How do you grip a surface that is acidic in one place and greasy right beside it? That is the problem posed by this site on the NIF system FeS cluster assembly NifU N-terminal domain-containing protein from Metabacillus indicus. Its strands display glutamates alongside leucine, methionine and isoleucine, and a loop adds more hydrophobic side chains. Covering nonpolar surface generally pays, but stripping water from a charge is costly unless a polar partner takes its place.

Target sequence: MHYTQEDFTEELLQTISSIEKELLDFSEDFLDKYDPEPVRKYKMEAEFELSGTHPFKPGYHSAVSVLIADEEDSMLIRTISIWSCTAHFLGIPVSAKIIGSKLVGELLDNSAVSVKNELRSFIRENMGIQDKRMV

Starting design, a 92-residue minibinder: NEELIAQLQFYEQQRRLLQRQLAAALDELQALARARVRMRRNGDRDREAARRIRAAFFQTLGQIQRLQAQIRAVDYQMKVAQAELRMRQRNQ

Modelled complex:
């Protein structure tokens, strides 16, 4: 979903914050929900990424990632962007210092539940680990 | 035609800047990947250093993905502007 500055409302900010909170909580609880015992030689990580200070300022970006690494330093990563705010000029992203640039926001098209399920599927498909909560 | 030529010059400048930023970010990602390997091989027990390297790795990876998307956006707009310029030159 693409948004322009006229769409930068308190309702949108609350929507962004709600999704960010839910996926942050997912990333923090990640290891408690998955048992790595069958694959001790794999390291699983989840990370909530945040750049910038305010969702309606250019340069802001939030995302959630899952990483699967083995002992041989092979890594599989899945990253899902939540919200970004960038300056645009002449149809391309530019520095906000460019005169005449305008802010564009991009919001995750999927629900937080859909994102969690996608990340769980990524883990299951690449680790051979069954999600204990799917029985 | 002068406006389109100026637009193409602007896009080319932005593309060069993004490419330099991408090259620097790729170099940084390599260094962070090596640091992660060294910490695992040496049995590094410093949890704070490991956390900082992990956070920097994910941040740099996200930066690379965004730079690649920005370069693709510039490439698209350059193709559109080049096609428009060719059309106008044919009609002269």
């Amino acid at each position: 979903m693409h948004y322009t500055q006229e769409d930068f409302t308190e309702e949108l900010l609350q929507t962004i914050s709600s999704i960010e909170k839910e996926l942050l909580d997912f990333s923090e609880d990640f290891l408690d929900k998955y048992d790595p015992e069958p694959v001790r030689k794999y390291k699983m990580e989840a990370e909530f990424e945040l750049s910038g200070t305010h969702p309606f300022k250019p340069g802001y970006h939030s995302a959630v990632s899952v990483l699967i690494a083995d002992e041989e330093d092979s890594m599989l990563i899945r990253t899902i962007s939540i919200w970004s705010c960038t300056a645009h000029f002449l149809g391309i992203p530019v520095s906000a210092k460019i005169i005449g640039s305008k802010l564009v926001g991009e919001l995750l098209d999927n629900s937080a539940v859909s994102v969690k399920n996608e990340l769980r599927s990524f883990i299951r498909e690449n680790m051979g680990i069954q999600d204990k909560r799917m029985v | 035609n002068e406006e389109l030529i100026a637009q193409l010059q602007f896009y080319e400048q932005q593309r060069r800047l993004l490419q330099r930023q991408l090259a620097a970010a790729l170099d940084e990602l390599q260094a962070l990947a090596r640091a992660r390997v060294r910490m695992r091989r040496n049995g590094d027990r410093d949890r704070e250093a490991a956390r900082r390297i992990r956070a920097a790795f994910f941040q740099t990876l996200g930066q690379i993905q965004r730079l690649q998307a920005q370069i693709r956006a510039v490439d698209y707009q350059m193709k559109v502007a080049q096609a428009e310029l060719r059309m106008r030159q044919r009609n002269q």

Every structure and binding effect here is computed rather than measured. Each mutant is built on and compared with the template, meaning the best design so far. Swaps always refer to the binder, which meets the target with two helices.

Q: Would Phe10Leu with Arg36Lys count as an affinity-maturing change?

A: No, predicted affinity erodes badly. On the template's first helix, Phe10 nestles among the target's Phe89, Leu90, Ile92 and Val94, while Arg36 forms a salt bridge with target Glu45. The mutant cannot be placed reliably on the target, so its contacts are unknown. Both swaps look conservative, but leucine offers less surface than phenylalanine, and lysine lacks arginine's broad hydrogen-bonding head. Either loss could matter.

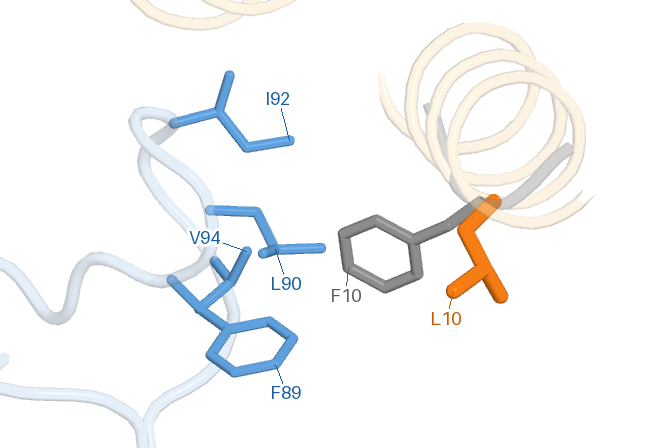
Phe10Leu is overlaid on the template's pose, with the old side chain gray, the new one orange, and target Phe89, Leu90, Ile92 and Val94 blue. Only one of the repeated predictions is pictured each time, with dashes for its possible hydrogen bonds; only those that persist from model to model count as bonds in the text.

Q: How does Phe57Leu with Gln59Leu rate: helps, hurts, or neutral?

A: It hurts predicted binding. Phe57, on the binder's second helix, covers the target's Leu67, Met75 and Ile77, whereas leucine finds no lasting contact. Binder position 59 trades a hydrogen bond to target Ser51 for a nonpolar side chain against target Glu49. Uncovering a greasy patch while crowding a charge is plausibly a poor exchange.

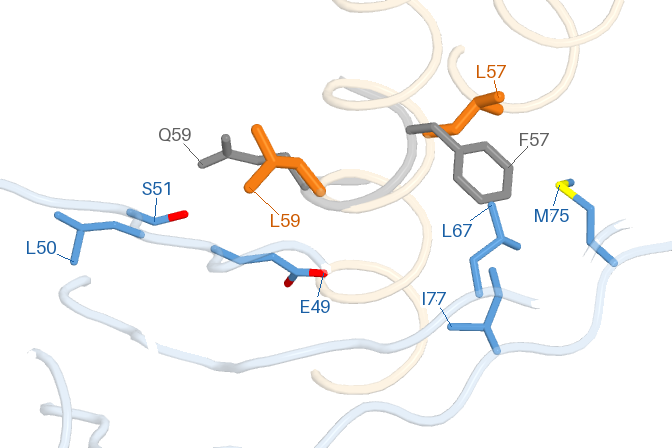
Gln59Leu and Phe57Leu appear with target Glu49, Leu50, Ser51, Leu67, Met75 and Ile77.

Q: What effect does Gln14Met with Arg40His have on binding?

A: An unfavourable one, as modelled binding suffers. Binder Gln14 rests on target Ile92, but methionine only grazes target Val94. Histidine at binder position 40 gives up the salt bridge to target Asp73 and hydrogen-bonds to target Lys43. The cost may be spread more widely, since binder Phe10 loses part of its hold on the loop and binder Arg54 loses its bridge to target Glu45.

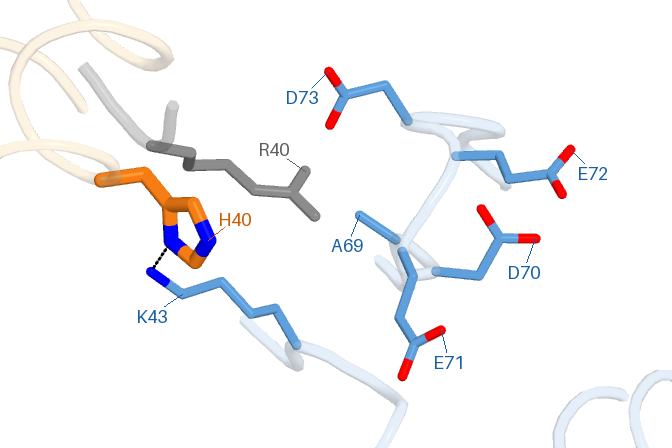
Arg40His is shown with target Lys43 and the stretch from Ala69 to Asp73.

Q: Would ordering Tyr11Phe with Phe57Trp give me a better binder than I have now?

A: No, the prediction is a far worse one. Binder Tyr11 lies against target Leu90 and Ile92 and hydrogen-bonds to the Leu90 backbone, which phenylalanine's side chain cannot do. Tryptophan may also be too bulky for the hydrophobic patch under binder Phe57. With no trustworthy model of the bound mutant, both explanations remain guesses.

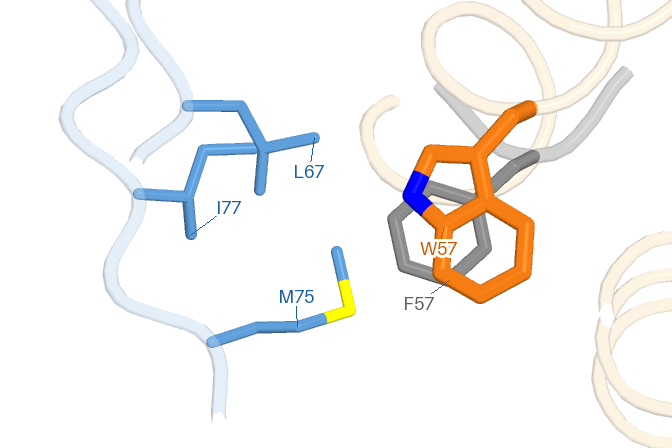
Phe57Trp is drawn beside target Leu67, Met75 and Ile77.

Q: Does Arg40Trp with Phe58Tyr mature affinity?

A: Yes, computed affinity improves. Binder Trp40 abandons the salt bridge to target Asp73 and spreads over the target's Lys43, Ala69 and Met75, and binder Ala33 now reaches that methionine too. Binder Phe58 sits on target Glu47, Ser65 and Leu67. Tyrosine favours the acidic side of that patch, touching target Glu45 and Glu49 and hydrogen-bonding to Glu45. A broad ring on nonpolar surface and a hydroxyl among carboxylates both make sense, though their contributions cannot be separated. Both swaps join the template.

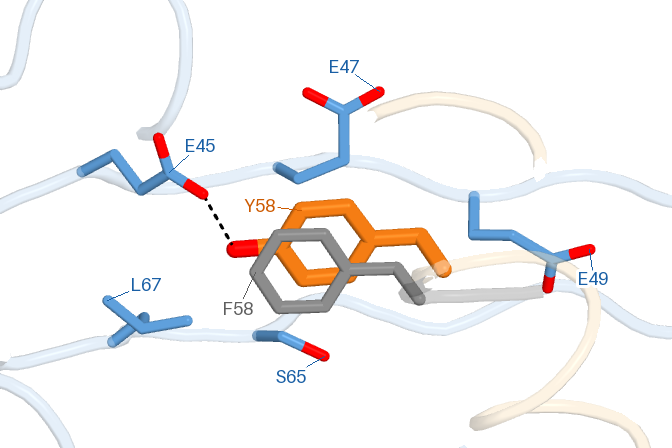
Phe58Tyr appears with target Glu45, Glu47, Glu49, Ser65 and Leu67.

Q: Does Val37Tyr with Gln77Phe help, hurt, or make no difference?

A: It is predicted to hurt. Binder Val37 only brushes target Met75, while tyrosine lies against the target's Ala69, Asp73 and Met75 and hydrogen-bonds to its Ser74 backbone. Binder Phe77 keeps glutamine's contact with target Ile92 and adds Gly91. The interface looks richer, so the contacts do not explain the decline.

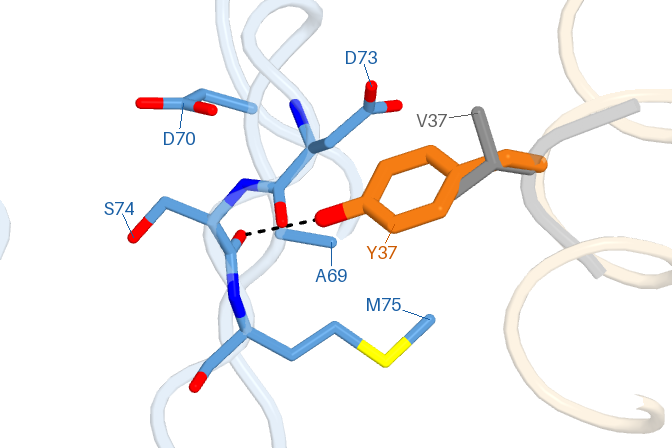
Val37Tyr is shown with target Ala69, Asp70, Asp73, Ser74 and Met75.

Q: How would you characterise the effect of Leu61His with Ala73Gln?

A: Favourable: predicted binding improves. Histidine at binder position 61 preserves leucine's contact with target Ile77 and adds a hydrogen bond to target Thr79, which seems to suit a spot where nonpolar and polar surfaces meet. Binder Ala73 hardly reaches the target loop, whereas glutamine settles against its Pro93. Binder Tyr58 loses some packing but keeps its hydrogen bond. Either swap could be responsible for the gain, and both are carried forward.

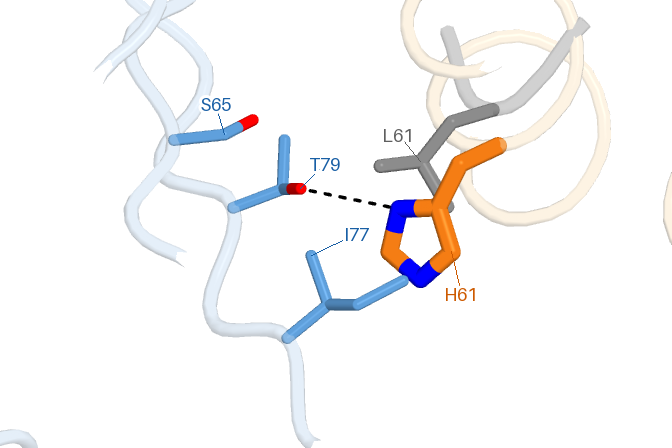
Leu61His is drawn with target Ser65, Ile77 and Thr79.

Q: If I ordered Arg54His with Gln70Leu, would I get a better binder?

A: No, expect a much worse one. Binder Arg54 forms salt bridges with target Glu45 and Glu47 and hydrogen-bonds to the backbone of Ala46 between them. Binder Gln70 leans on target Pro93. No dependable bound structure emerges for the mutant. Histidine, being shorter and mostly uncharged, is probably a poor stand-in among glutamates, although the leucine may share the blame.

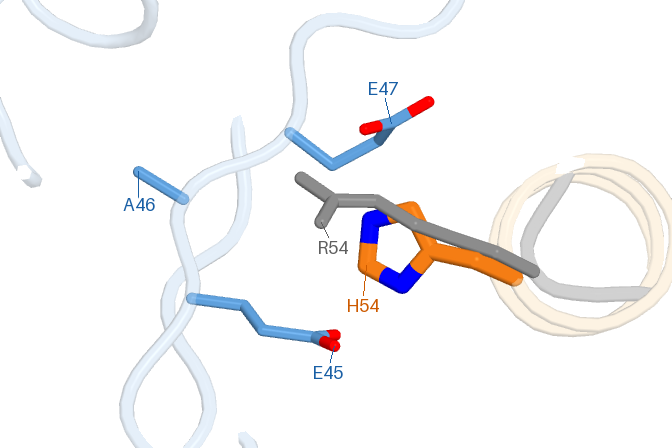
Arg54His is superimposed on the template's pose beside target Glu45, Ala46 and Glu47.

Q: Is Phe10Leu with Tyr58Asn an affinity-maturing change?

A: No, predicted affinity falls sharply. In the template, Phe10 covers the target's hydrophobic loop, and Tyr58 lies across the strands while bonding to target Glu45. Shrinking both rings may loosen separate parts of the interface at once, but the mutant's placement is too uncertain to tell. Phe10Leu again accompanies a large drop, and again has a partner.

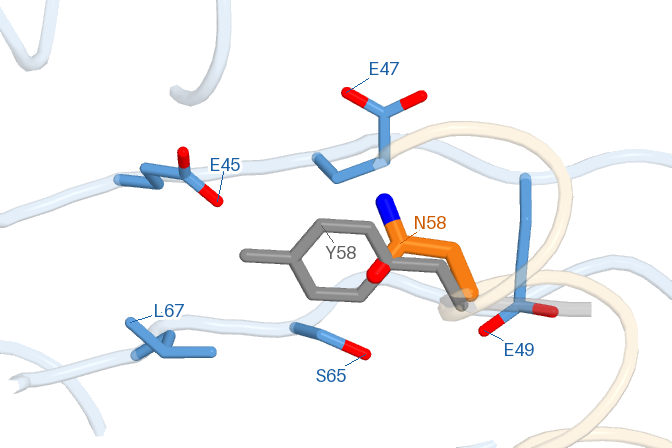
Tyr58Asn is overlaid on the template's pose with target Glu45, Glu47, Glu49, Ser65 and Leu67.

Q: Is Val37Ile with Gln59Lys helpful, harmful, or neutral?

A: Neutral, by prediction. In the current template Val37 touches target Asp73, and the slightly larger isoleucine also reaches target Met75. Binder position 59 merely skims the region around target Glu49 as either glutamine or lysine, so the new positive charge finds no salt bridge. Neither swap is kept.

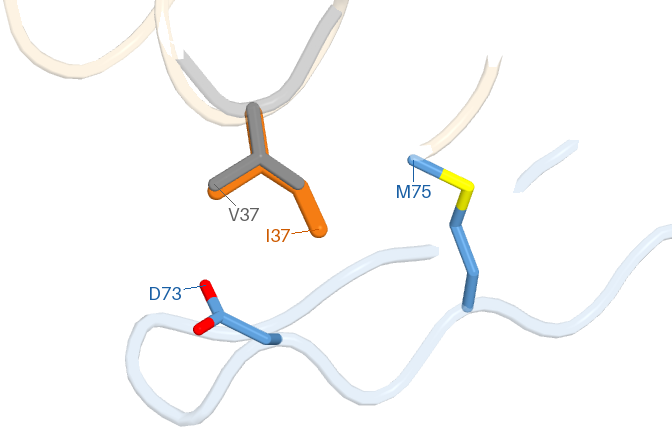
Val37Ile appears beside target Asp73 and Met75.

Q: What does Tyr11Ile with Phe57Leu do to binding?

A: The effect is unfavourable, with weaker computed binding. Binder Ile11 still meets target Ile92 but loses both the packing and the backbone hydrogen bond at target Leu90. Binder Leu57 holds on to target Met75 and lets go of Leu67 and Ile77. New contacts elsewhere, including a hydrogen bond from binder Gln73 to the backbone of target Gly91, apparently cannot make up for the missing rings.

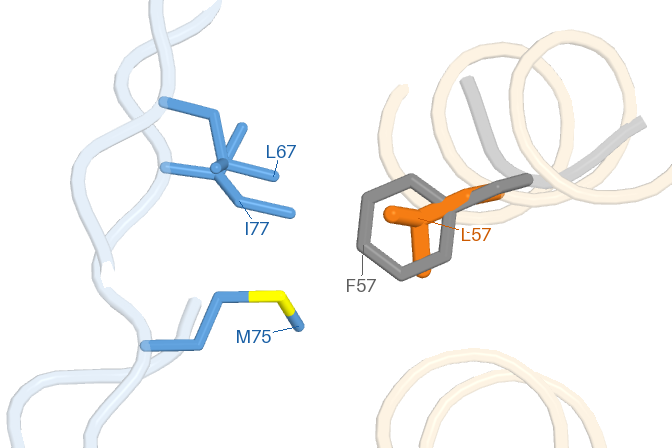
Phe57Leu is shown with target Leu67, Met75 and Ile77.

Q: Would Trp40Gln with Arg66Thr be a better binder to order than the template?

A: No, it is modelled as a worse one. Where binder Trp40 covers target Lys43, Ala69 and Met75, glutamine scarcely reaches the lysine. Binder Arg66 lies against and hydrogen-bonds to the target's own His61, which threonine only grazes. Binder Ala33 also loses target Met75, and binder Phe57 loses target Ile77, suggesting that the tryptophan may help seat its neighbours.

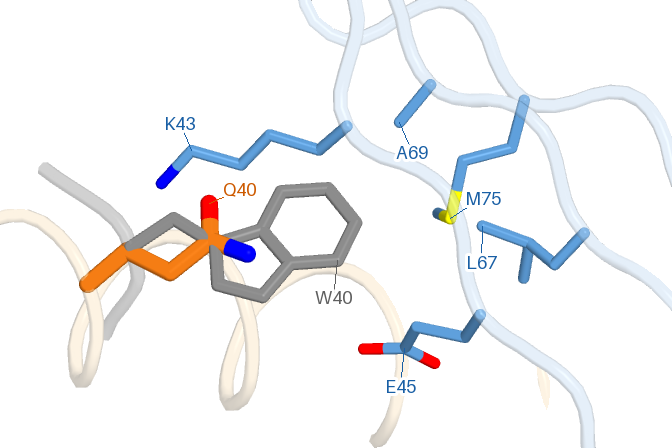
Trp40Gln is drawn with target Lys43, Glu45, Leu67, Ala69 and Met75.

Q: Would you call Val37Ile with Ala69Asp affinity-maturing?

A: No, predicted affinity stays flat. Binder position 37 shifts its contact from target Asp73 to Met75, and binder position 69 has no persistent partner before or after. Binder Arg66 picks up a salt bridge to target Glu49 without any evident net benefit. The template stays as it is.

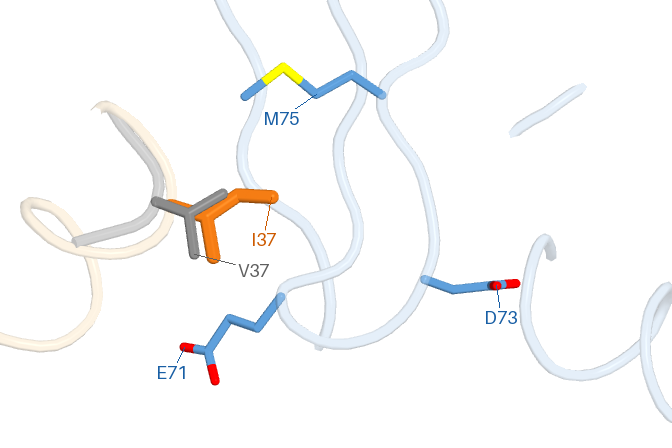
Val37Ile appears with target Glu71, Asp73 and Met75.

Q: How would you rate Gln73Ile with Gln77Glu: helps, hurts, or neutral?

A: Neutral for modelled binding. Binder Ile73 keeps the contact with target Pro93 and adds Ile92, while binder Glu77 stays on target Ile92 but loses Gly91. These positions may be tolerant, or a small gain may cancel a small loss. Neither swap enters the template.

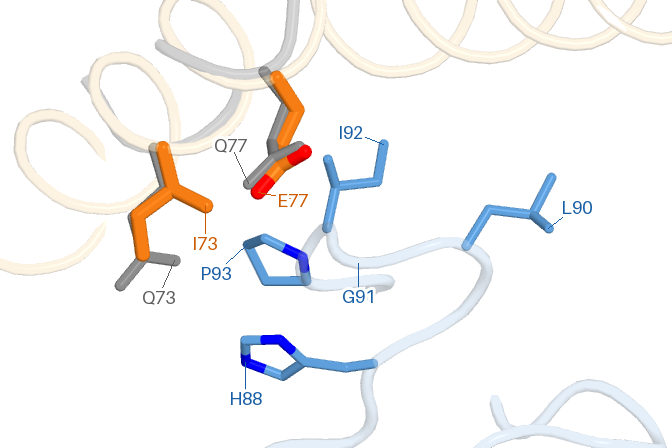
Gln73Ile and Gln77Glu are shown with target His88, Leu90, Gly91, Ile92 and Pro93.

Q: How does Tyr11Trp with Arg41Tyr affect binding to the target?

A: Unfavourably: binding is predicted to suffer. Binder Trp11 reproduces tyrosine's loop contacts, including the hydrogen bond to the backbone of target Leu90. Binder Tyr41 replaces a salt bridge to target Asp73 with a hydrogen bond to the backbone of target Glu71, and binder Phe57 slips off target Ile77. The lost charge pair is a reasonable suspect, though tryptophan's extra bulk cannot be cleared.

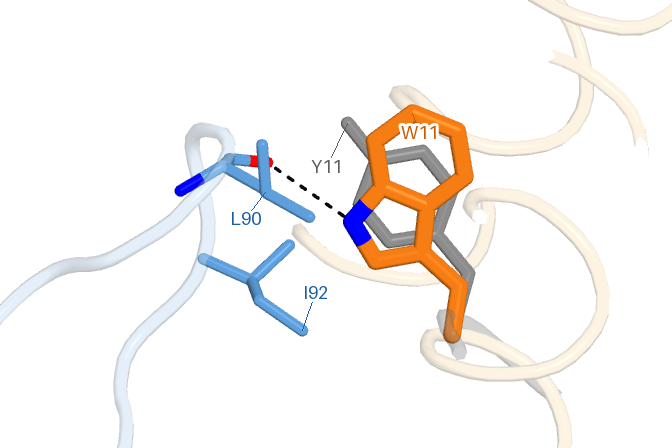
Tyr11Trp is drawn beside target Leu90 and Ile92.

Q: Would ordering Gln59Lys with Arg66Ile get me a better binder?

A: No, the prediction is an equivalent one. Binder Lys59 again stays at the fringe of the site. Binder Ile66 loses arginine's hydrogen bond to target His61 but still rests against the ring, and binder Gln73 gains a hydrogen bond to target His88. The arginine's bond therefore looks dispensable, at least in this setting. The template is unchanged.

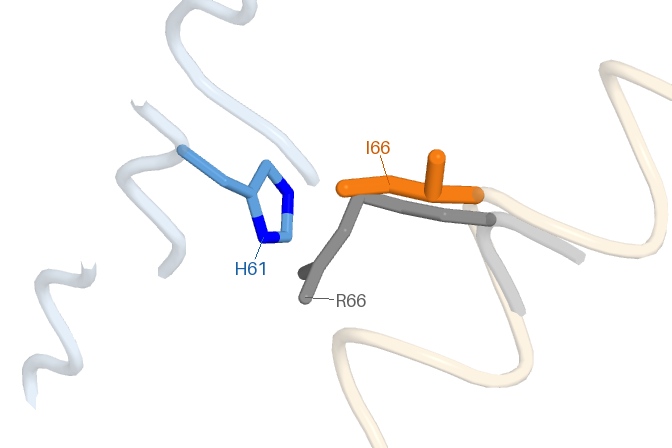
Arg66Ile appears next to target His61.

Q: Does Tyr11Leu with Arg41Asp qualify as affinity-maturing?

A: No, it erodes computed affinity. Binder Leu11 retains target Ile92 but gives up Leu90 and its backbone hydrogen bond, while neighbouring Phe10 loses touch with that isoleucine. Binder Asp41 has no stable contact in place of the salt bridge to target Asp73, and the like charges may repel. Both swaps remove interactions, so either could account for the decline.

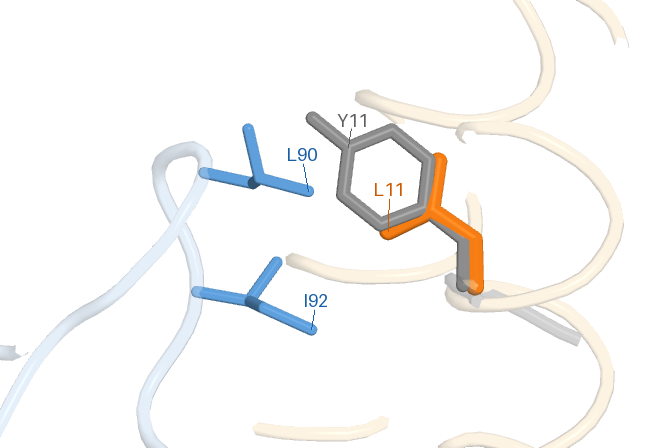
Tyr11Leu is shown with target Leu90 and Ile92.

The best design overall carries Arg40Trp, Phe58Tyr, Leu61His and Ala73Gln. It is predicted to bind far better than the starting design, and its interface is modelled with confidence.

Final sequence: NEELIAQLQFYEQQRRLLQRQLAAALDELQALARARVRMWRNGDRDREAARRIRAAFYQTHGQIQRLQAQIRQVDYQMKVAQAELRMRQRNQ

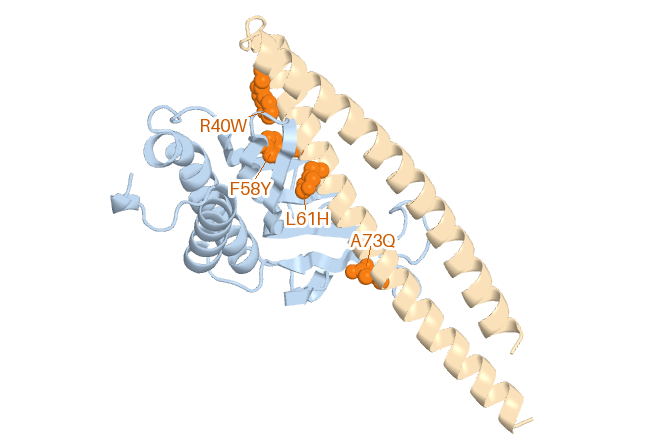
The whole final complex has the target in pale blue and the binder in pale orange, with side chains that differ from the start as orange spheres.

So what does this target want? Because the swaps come in pairs, lessons about single positions are inferences. On the nonpolar surfaces, the predictions favour aromatic rings. Binder Phe10 and Tyr11 hold the target loop around Leu90 and Ile92, with the tyrosine also bonding to its backbone. Binder Phe57 covers target Leu67, Met75 and Ile77, and binder Trp40 spans target Lys43, Ala69 and Met75.

On the acidic surface they favour long, positive side chains: binder Arg36 and Arg54 at the target's glutamates, and binder Arg41 at its Asp73. Where the two kinds of surface meet, they favour rings that can also hydrogen-bond, as binder Tyr58 does with target Glu45 and binder His61 with target Thr79. Binder positions 59, 66, 69, 73 and 77 each accept some change with little predicted effect, and position 37 takes valine or isoleucine.

The predictions argue against trimming the binder's aromatic anchors to smaller side chains, or replacing the arginines at 36, 41 and 54. They also discourage adding bulk for its own sake, since the mutants with tryptophan at 57 or new rings at 37 and 77 fare worse. The favoured binder covers the greasy patches with rings that fit and gives the nearby carboxylates a polar partner.